The surface this nanobody covers on its target, a bacterial papain cysteine protease, is built from strands, neighbouring loops and a short stretch of helix. It mixes hydrophobic side chains with histidines and charged groups.

Target sequence: MAQHLNQMKGCLASGYPFIIGFAVYESFESKKVAETGHAPMPAHAEKMLGGHCVLVVGYDDAHQRFILRNSWGVAWGMEGYFTLPYGYLMDPNLSSDFWTIRLVAA

Starting nanobody: QVQLQESGGGLVQPGGSLRLSCAASGFIEDILAMRWYRQAPGEEREFVAFIFIAVGITNYADSVKGRFTISRDNGKNTLYLQMNSLKPEDTAVYFCVAQSLNGPDSWGQGTQVTVSS

A model of the two together, with the target as the first chain:
Amino acid sequence: MAQHLNQMKGCLASGYPFIIGFAVYESFESKKVAETGHAPMPAHAEKMLGGHCVLVVGYDDAHQRFILRNSWGVAWGMEGYFTLPYGYLMDPNLSSDFWTIRLVAA
Amino acid sequence: QVQLQESGGGLVQPGGSLRLSCAASGFIEDILAMRWYRQAPGEEREFVAFIFIAVGITNYADSVKGRFTISRDNGKNTLYLQMNSLKPEDTAVYFCVAQSLNGPDSWGQGTQVTVSS
């Protein structure tokens, strides 16, 4: 867990965003998240609505959140971005399918 | 609980430049992102520029791309908007806005920018 988190942060700090799939729960599709981009950990009673692939572009250690780019337009979230708690990406029941995007030097 | 104070507005000729500042104080640790908005008389508020505090990712309205630059001062809680190649349509009151994780957005009082011959 901690080493996995450090690997993700190290990748981002080196300028390499990565793709994830994450489990979308009811709170993610709430009006509050659409307006603020502040997605919570799902509550116990929430139903899973499906999976969604997004780009992880950074992190904010002061708030313990990853910063992600959504594909739902610039009016959604934080100018098309949103944040997830670190615990979301560290829980294999909530996220998976990590893929890096790199520029290949010729 | 976050207080924002804009400065640097004024009268400038078309093609000129201004740099707006926004000093943040109070409970600033909760701020995730900051923005500039503007509002001309009789118009709705218009998004201008956005920055994530922790990582410096920025976004701009199409009308200002290439002319305006949002930035922060390292070690000081001050947001800037560098405004180049100013046009009469940039005339507006410019507002600094802080988006917090655990609370409502905080808005400054605004600073007037007037672009006129």
């Amino acid at each position: 867990m901690a080493q996995h988190l450090n690997q993700m942060k190290g990748c981002l700090a080196s300028g390499y965003p990565f793709i994830i799939g994450f489990a979308v729960y009811e709170s993610f599709e709430s009006k509050k998240v659409a307006e603020t981009g502040h997605a919570p950990m799902p509550a116990h009673a929430e139903k899973m609505l499906g999976g969604h692939c997004v780009l992880v572009v950074g992190y904010d250690d002061a708030h313990q959140r990853f910063i992600l780019r959504n594909s739902w337009g610039v009016a959604w979230g934080m100018e098309g971005y949103f944040t997830l708690p670190y615990g979301y990406l560290m829980d294999p029941n909530l996220s998976s399918d990590f893929w890096t995007i790199r520029l290949v030097a010729a | 609980q976050v207080q924002l104070q804009e400065s640097g507005g004024g009268l400038v000729q078309p093609g000129g430049s201004l740099r707006l500042s926004c000093a943040a104080s109070g409970f600033i640790e909760d701020i995730l992102a900051m923005r500039w908005y503007r509002q001309a008389p009789g118009e709705e508020r218009e998004f201008v520029a956005f920055i994530f505090i922790a990582v410096g990712i920025t976004n701009y309205a199409d009308s200002v791309k290439g002319r305006f630059t949002i930035s922060r001062d390292n070690g000081k809680n001050t947001l800037y908007l560098q405004m180049n190649s100013l046009k009469p349509e940039d005339t507006a009151v410019y507002f600094c806005v802080a988006q917090s994780l655990n609370g409502p957005d905080s808005w400054g009082q605004g600073t007037q920018v007037t672009v006129s011959s």

All structures here are models, and effects on binding are predicted from them rather than measured. Numbering is sequential along each chain, not by an antibody scheme. Every change is made in the binder, on the running best.

## Variant 1: CDR3

Binder Q99 hydrogen-bonds to the backbone of target T36 and rests against target M78. What does shortening it with Q99->N do?

Result: The variant ranks better and becomes the running best. N99 keeps both contacts and adds packing and a hydrogen bond with target H38, which the shorter amide seems better placed to meet. Elsewhere, binder Y37 gains a hydrogen bond to target E79, while binder S100 loses its backbone bond to H38.

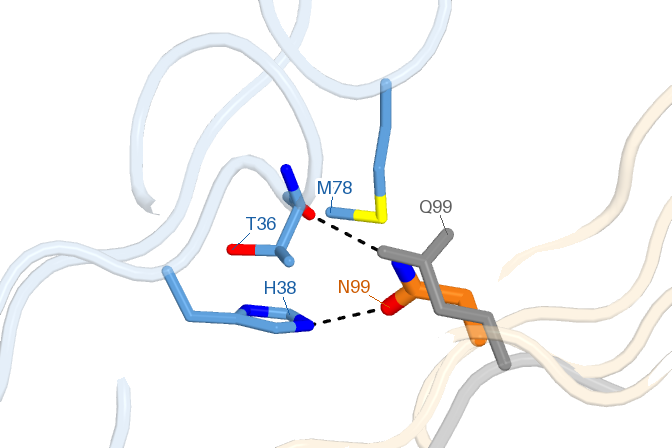
Q99->N beside target T36, H38 and M78, with the old side chain gray, the new one orange and target residues blue. Throughout, dashed lines are the polar contacts of just the one model drawn; a bond that most other predictions lack is treated as absent in the text.

## Variant 2: CDR1

Binder L32 lies against target H38 and H63. How does an aromatic ring, L32->F, fare there?

Result: It ranks far worse. F32 adds contact with target M78, but binder N99 loses its hydrogen bonds to target T36 and H38. The ring probably crowds that polar network.

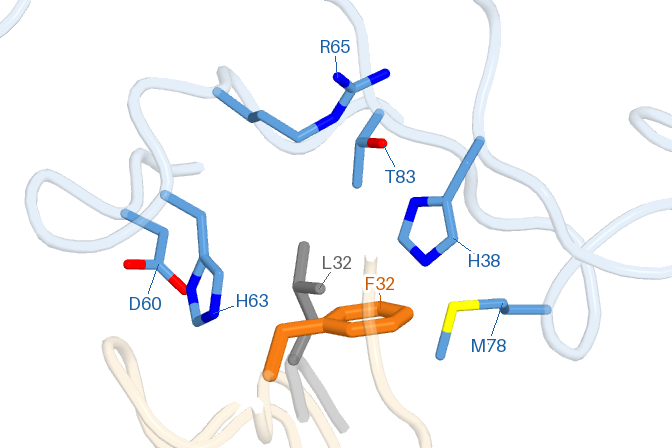
L32->F among target H38, D60, H63, R65, M78 and T83.

## Variant 3: CDR1

Binder A33 only grazes target M78. What comes of adding a hydroxyl with A33->S?

Result: The change is expected to hurt. S33 makes the same faint contact, so the contacts offer no explanation.

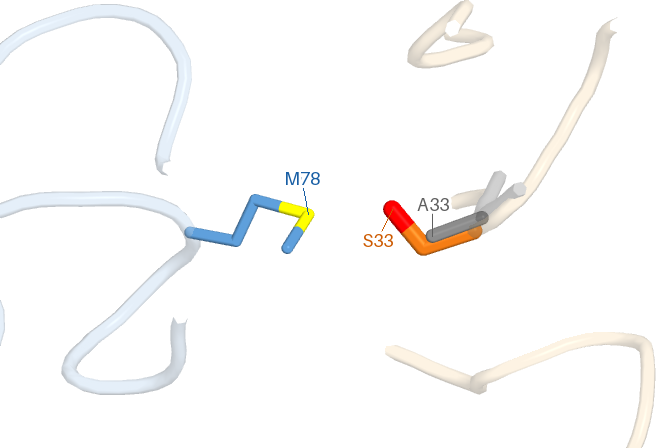
A33->S beside target M78.

## Variant 4: CDR1 and CDR2

Binder I31 brushes target H63, L32 meets target H38 and H63, and F52 sits on target I67, M78 and Y81. What follows from I31->P/L32->P/F52->R?

Result: The variant ranks far worse and cannot be placed reliably on the target. Prolines may distort CDR1, or arginine may suit the hydrophobic patch poorly.

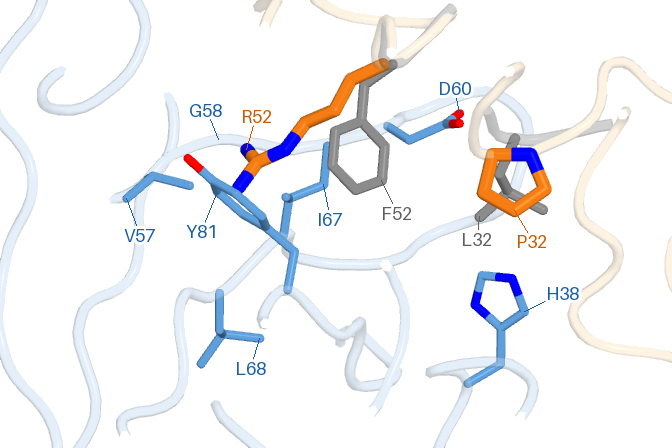
F52->R and L32->P laid onto the earlier design's pose, near target H38, D60, I67 and Y81.

## Variant 5: CDR1

With binder L32 against target H38 and H63, does moving its branch point through L32->I matter?

Result: It ranks about the same, and the running best keeps leucine. I32 touches the same histidines, suggesting that either aliphatic shape fits.

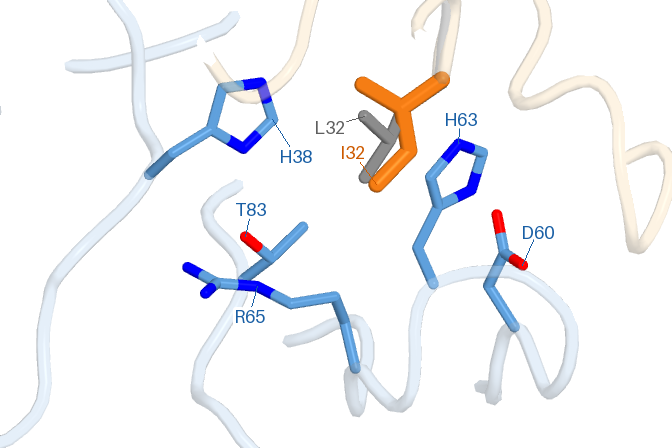
L32->I among target H38, D60, H63, R65 and T83.

## Variant 6: All three CDRs

Binder R35 forms a salt bridge with target E79, F50 covers target E79 and Y81, and L101 contacts target H38, H63 and R65. How does R35->T/F50->L/L101->I compare?

Result: It ranks far worse, with no dependable model of the complex. Removing the charge partner of E79 is a plausible cause, though no change is isolated.

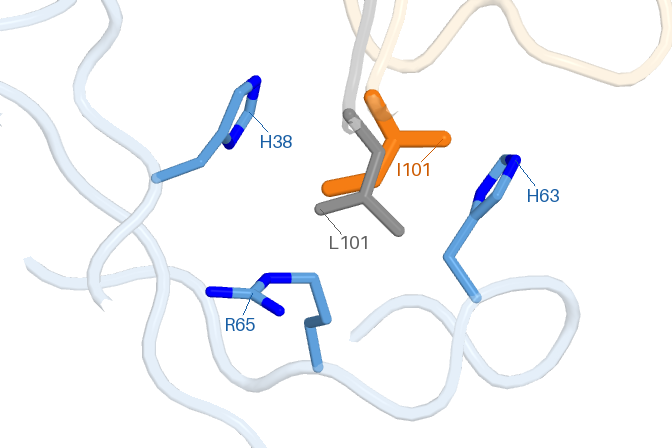
L101->I beside target H38, H63 and R65.

## Variant 7: CDR2

Binder F52 lies on target I67, M78 and Y81, and A54 on target D60. What happens when F52->W/A54->L enlarges both?

Result: The pair is expected to help and is carried forward. W52 additionally reaches target H38 and T83, while L54 stays on D60. The broader ring may fill the surface more fully, but neither change is tested alone.

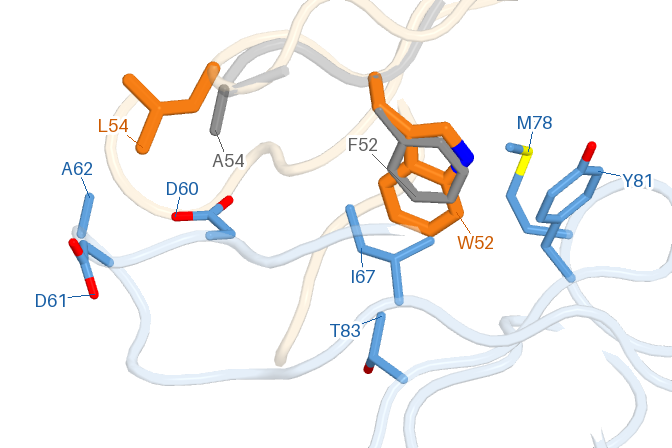
F52->W/A54->L near target D60, I67, M78, Y81 and T83.

## Variant 8: CDR2

Binder V55 leans on target I67. What is the effect of V55->T, similar in shape but more polar?

Result: This variant ranks far worse, and its placement is uncertain. A hydroxyl may be costly where this position presses closely on a hydrophobic neighbour.

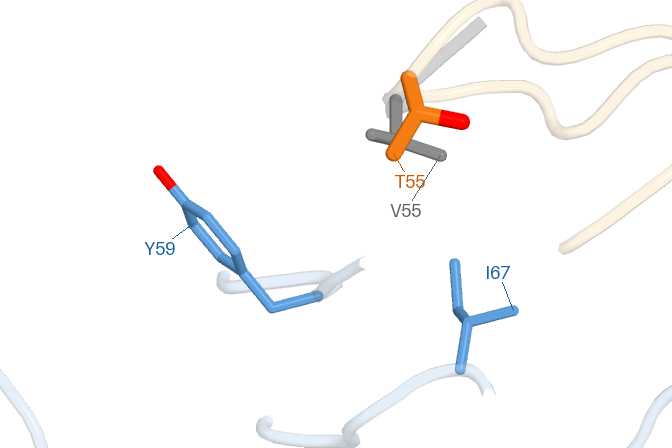
V55->T beside target Y59 and I67.

## Variant 9: CDR1 and CDR2

Binder D30 skims target H63, A33 now rests on target M78, and L54 meets target D60. Where does D30->E/A33->G/L54->S land?

Result: It ranks far worse, even though S54 gains a hydrogen bond to D60. E30 still skims H63, and G33 hardly reaches M78. Lost packing and a looser CDR1 might outweigh the new bond.

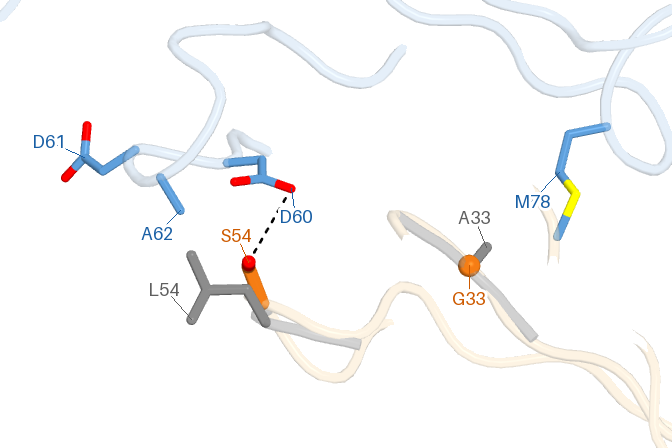
L54->S and A33->G near target D60, D61, A62 and M78.

## Variant 10: CDR2 and CDR3

Binder F50 spans target M78, E79 and Y81, L54 contacts target D60, and D105 just reaches target E35. What does F50->V/L54->T/D105->S bring?

Result: The combination is expected to hurt greatly and yields no trustworthy pose. Losing the F50 ring is one suspect, shared with variant 6 but isolated in neither.

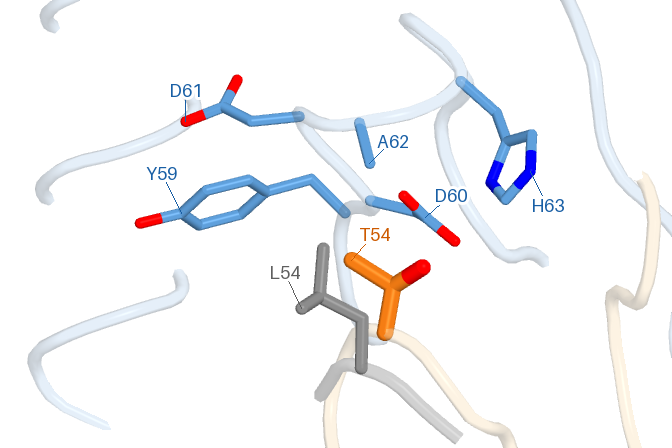
L54->T laid onto the earlier design's pose, near target Y59, D60 and H63.

## Variant 11: All three CDRs

Binder L32 touches target H38 and H63, L54 sits on target D60, and D105 grazes target E35. How does L32->I/L54->A/D105->N fare?

Result: It ranks better and becomes the running best. I32 adds target D60 and R65, A54 retains D60, and N105 hydrogen-bonds to the E35 backbone. A neutral amide plausibly suits this acidic neighbour better than aspartate does. L32->I alone made little difference earlier, but each change's share here is unknown.

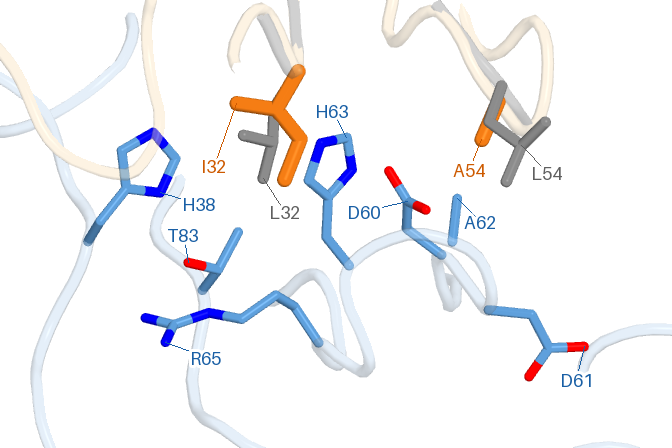
L32->I and L54->A near target H38, D60, H63 and R65.

## Variant 12: CDR2

Binder V55 now only brushes target Y59 and I67. What does V55->T do in this setting?

Result: It ranks about the same and is not kept. T55 lightly touches target G58, Y59 and I67, and binder I32 loses target R65. Looser packing than in variant 8 may make the hydroxyl tolerable.

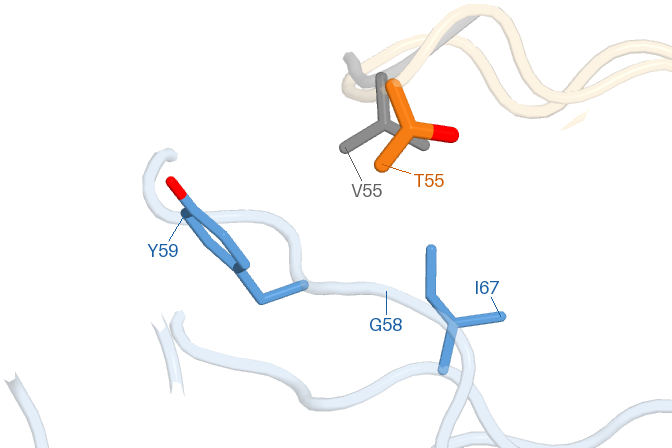
V55->T beside target G58, Y59 and I67.

## Variant 13: CDR1 and CDR3

Binder D30, N102 and P104 make glancing contact with target H63, K32 and T36, respectively. What follows from D30->A/N102->A/P104->V?

Result: The variant ranks far worse and has no reliable pose. Such faint contacts do not explain this; the original residues may support loop shape.

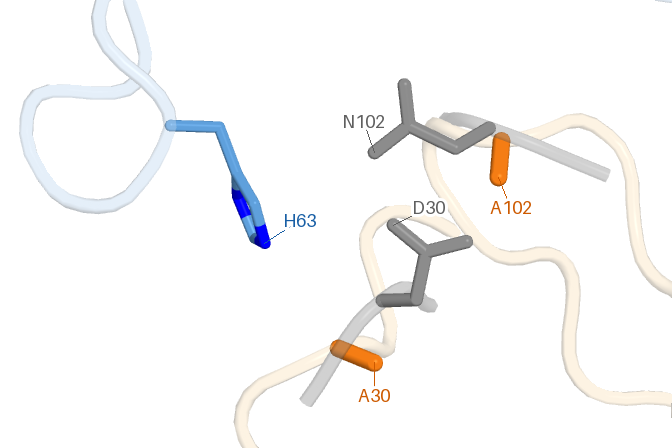
D30->A and N102->A with target H63.

## Variant 14: CDR2 and CDR3

Binder N99 hydrogen-bonds to target T36 and H38, while V55 skims target Y59 and I67, and P104 skims T36. How does V55->L/N99->L/P104->S compare?

Result: It is expected to hurt badly, and the complex cannot be modelled with confidence. Leucine cannot make the side-chain hydrogen bonds of N99, a likely cost, although the other changes may contribute.

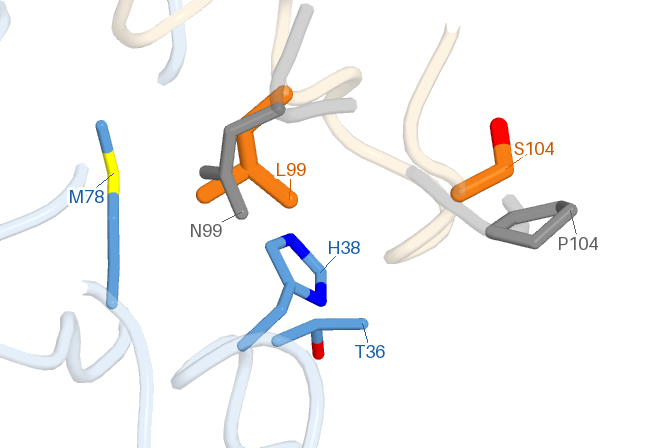
N99->L and P104->S near target T36, H38 and M78.

## Variant 15: CDR1

Binder E29 hydrogen-bonds through its backbone to target H63. What is the effect of E29->S?

Result: It ranks worse. The backbone bond survives, so the contacts leave this unexplained.

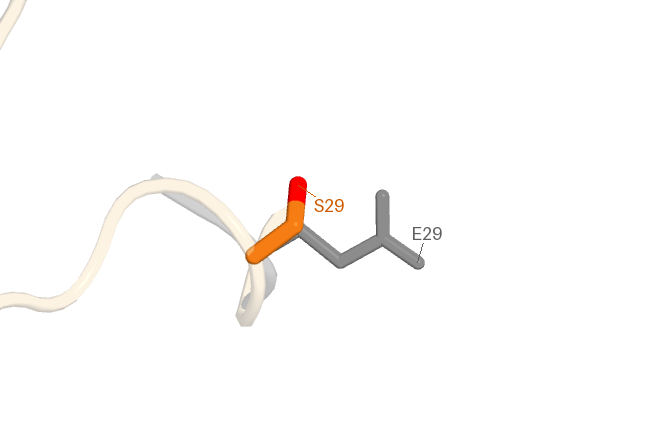
A close view of E29->S.

## Variant 16: CDR1

Binder A33 sits closer against target M78 than it did before variant 3. How does A33->S fare now?

Result: Again it ranks worse. S33 scarcely meets M78, binder R35 and Y37 lose packing against target E79, and binder W52 loses target H38. In this setting, the hydroxyl may unsettle its neighbours.

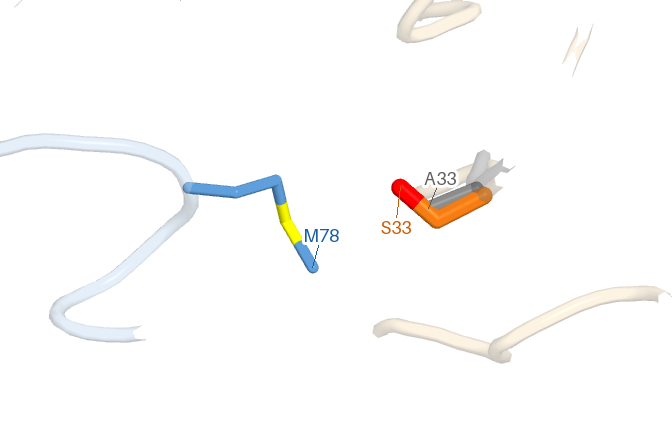
A33->S next to target M78.

## Variant 17: All three CDRs

Binder A33 rests on target M78, W52 covers target H38, I67, M78, Y81 and T83, and S100 grazes target T36 and H38. What comes of A33->S/W52->I/S100->A?

Result: The variant ranks better and is kept. S33 only brushes M78, I52 retains just I67 and Y81, and the A100 backbone hydrogen-bonds to H38. Binder I32 trades target D60 and R65 for M78, and binder I57 gains Y81. Since A33->S alone ranks worse, the other changes probably offset or accommodate it.

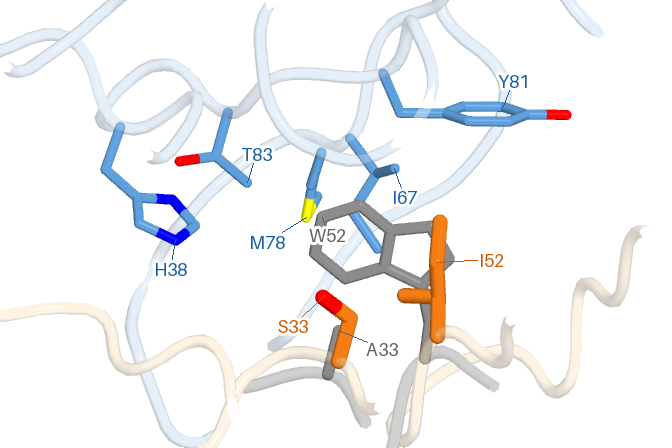
W52->I and A33->S near target H38, I67, M78, Y81 and T83.

## What this target wants

Variant 17 is the overall best and ranks far better than the start, with a confidently predicted interface. It carries L32->I/A33->S/F52->I/Q99->N/S100->A/D105->N.

Final nanobody: QVQLQESGGGLVQPGGSLRLSCAASGFIEDIISMRWYRQAPGEEREFVAFIIIAVGITNYADSVKGRFTISRDNGKNTLYLQMNSLKPEDTAVYFCVANALNGPNSWGQGTQVTVSS

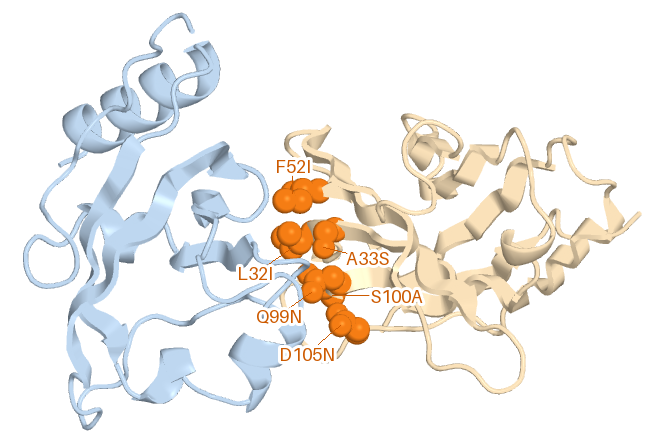
The whole final complex, with the target pale blue, the binder pale orange and side chains that differ from the start as orange spheres.

The predictions favor short, neutral amides in CDR3: binder N99 for target T36 and H38 and, less certainly, N105 for the backbone of target E35. Around target H38 and H63 they favor aliphatic packing, from leucine or isoleucine at binder position 32 and from L101, alongside backbone hydrogen bonds from binder E29 and A100.

Target E79 is held by binder R35, Y37, F47 and F50, a positive charge among aromatic rings that every running best retains. Target I67 and Y81 take hydrophobic partners at binder positions 52, 55 and 57. Size seems flexible at 52, where tryptophan and isoleucine both appear in improved variants.

In the binder, the predictions disfavor phenylalanine at 32, serine at 29, serine at 33 on its own, and threonine at 55 when that position is closely packed. They also disfavor combinations that put prolines in CDR1 or replace R35, F50, N99 or P104. Because one change can fare differently as its neighbours change, each preference is best rechecked in the design at hand.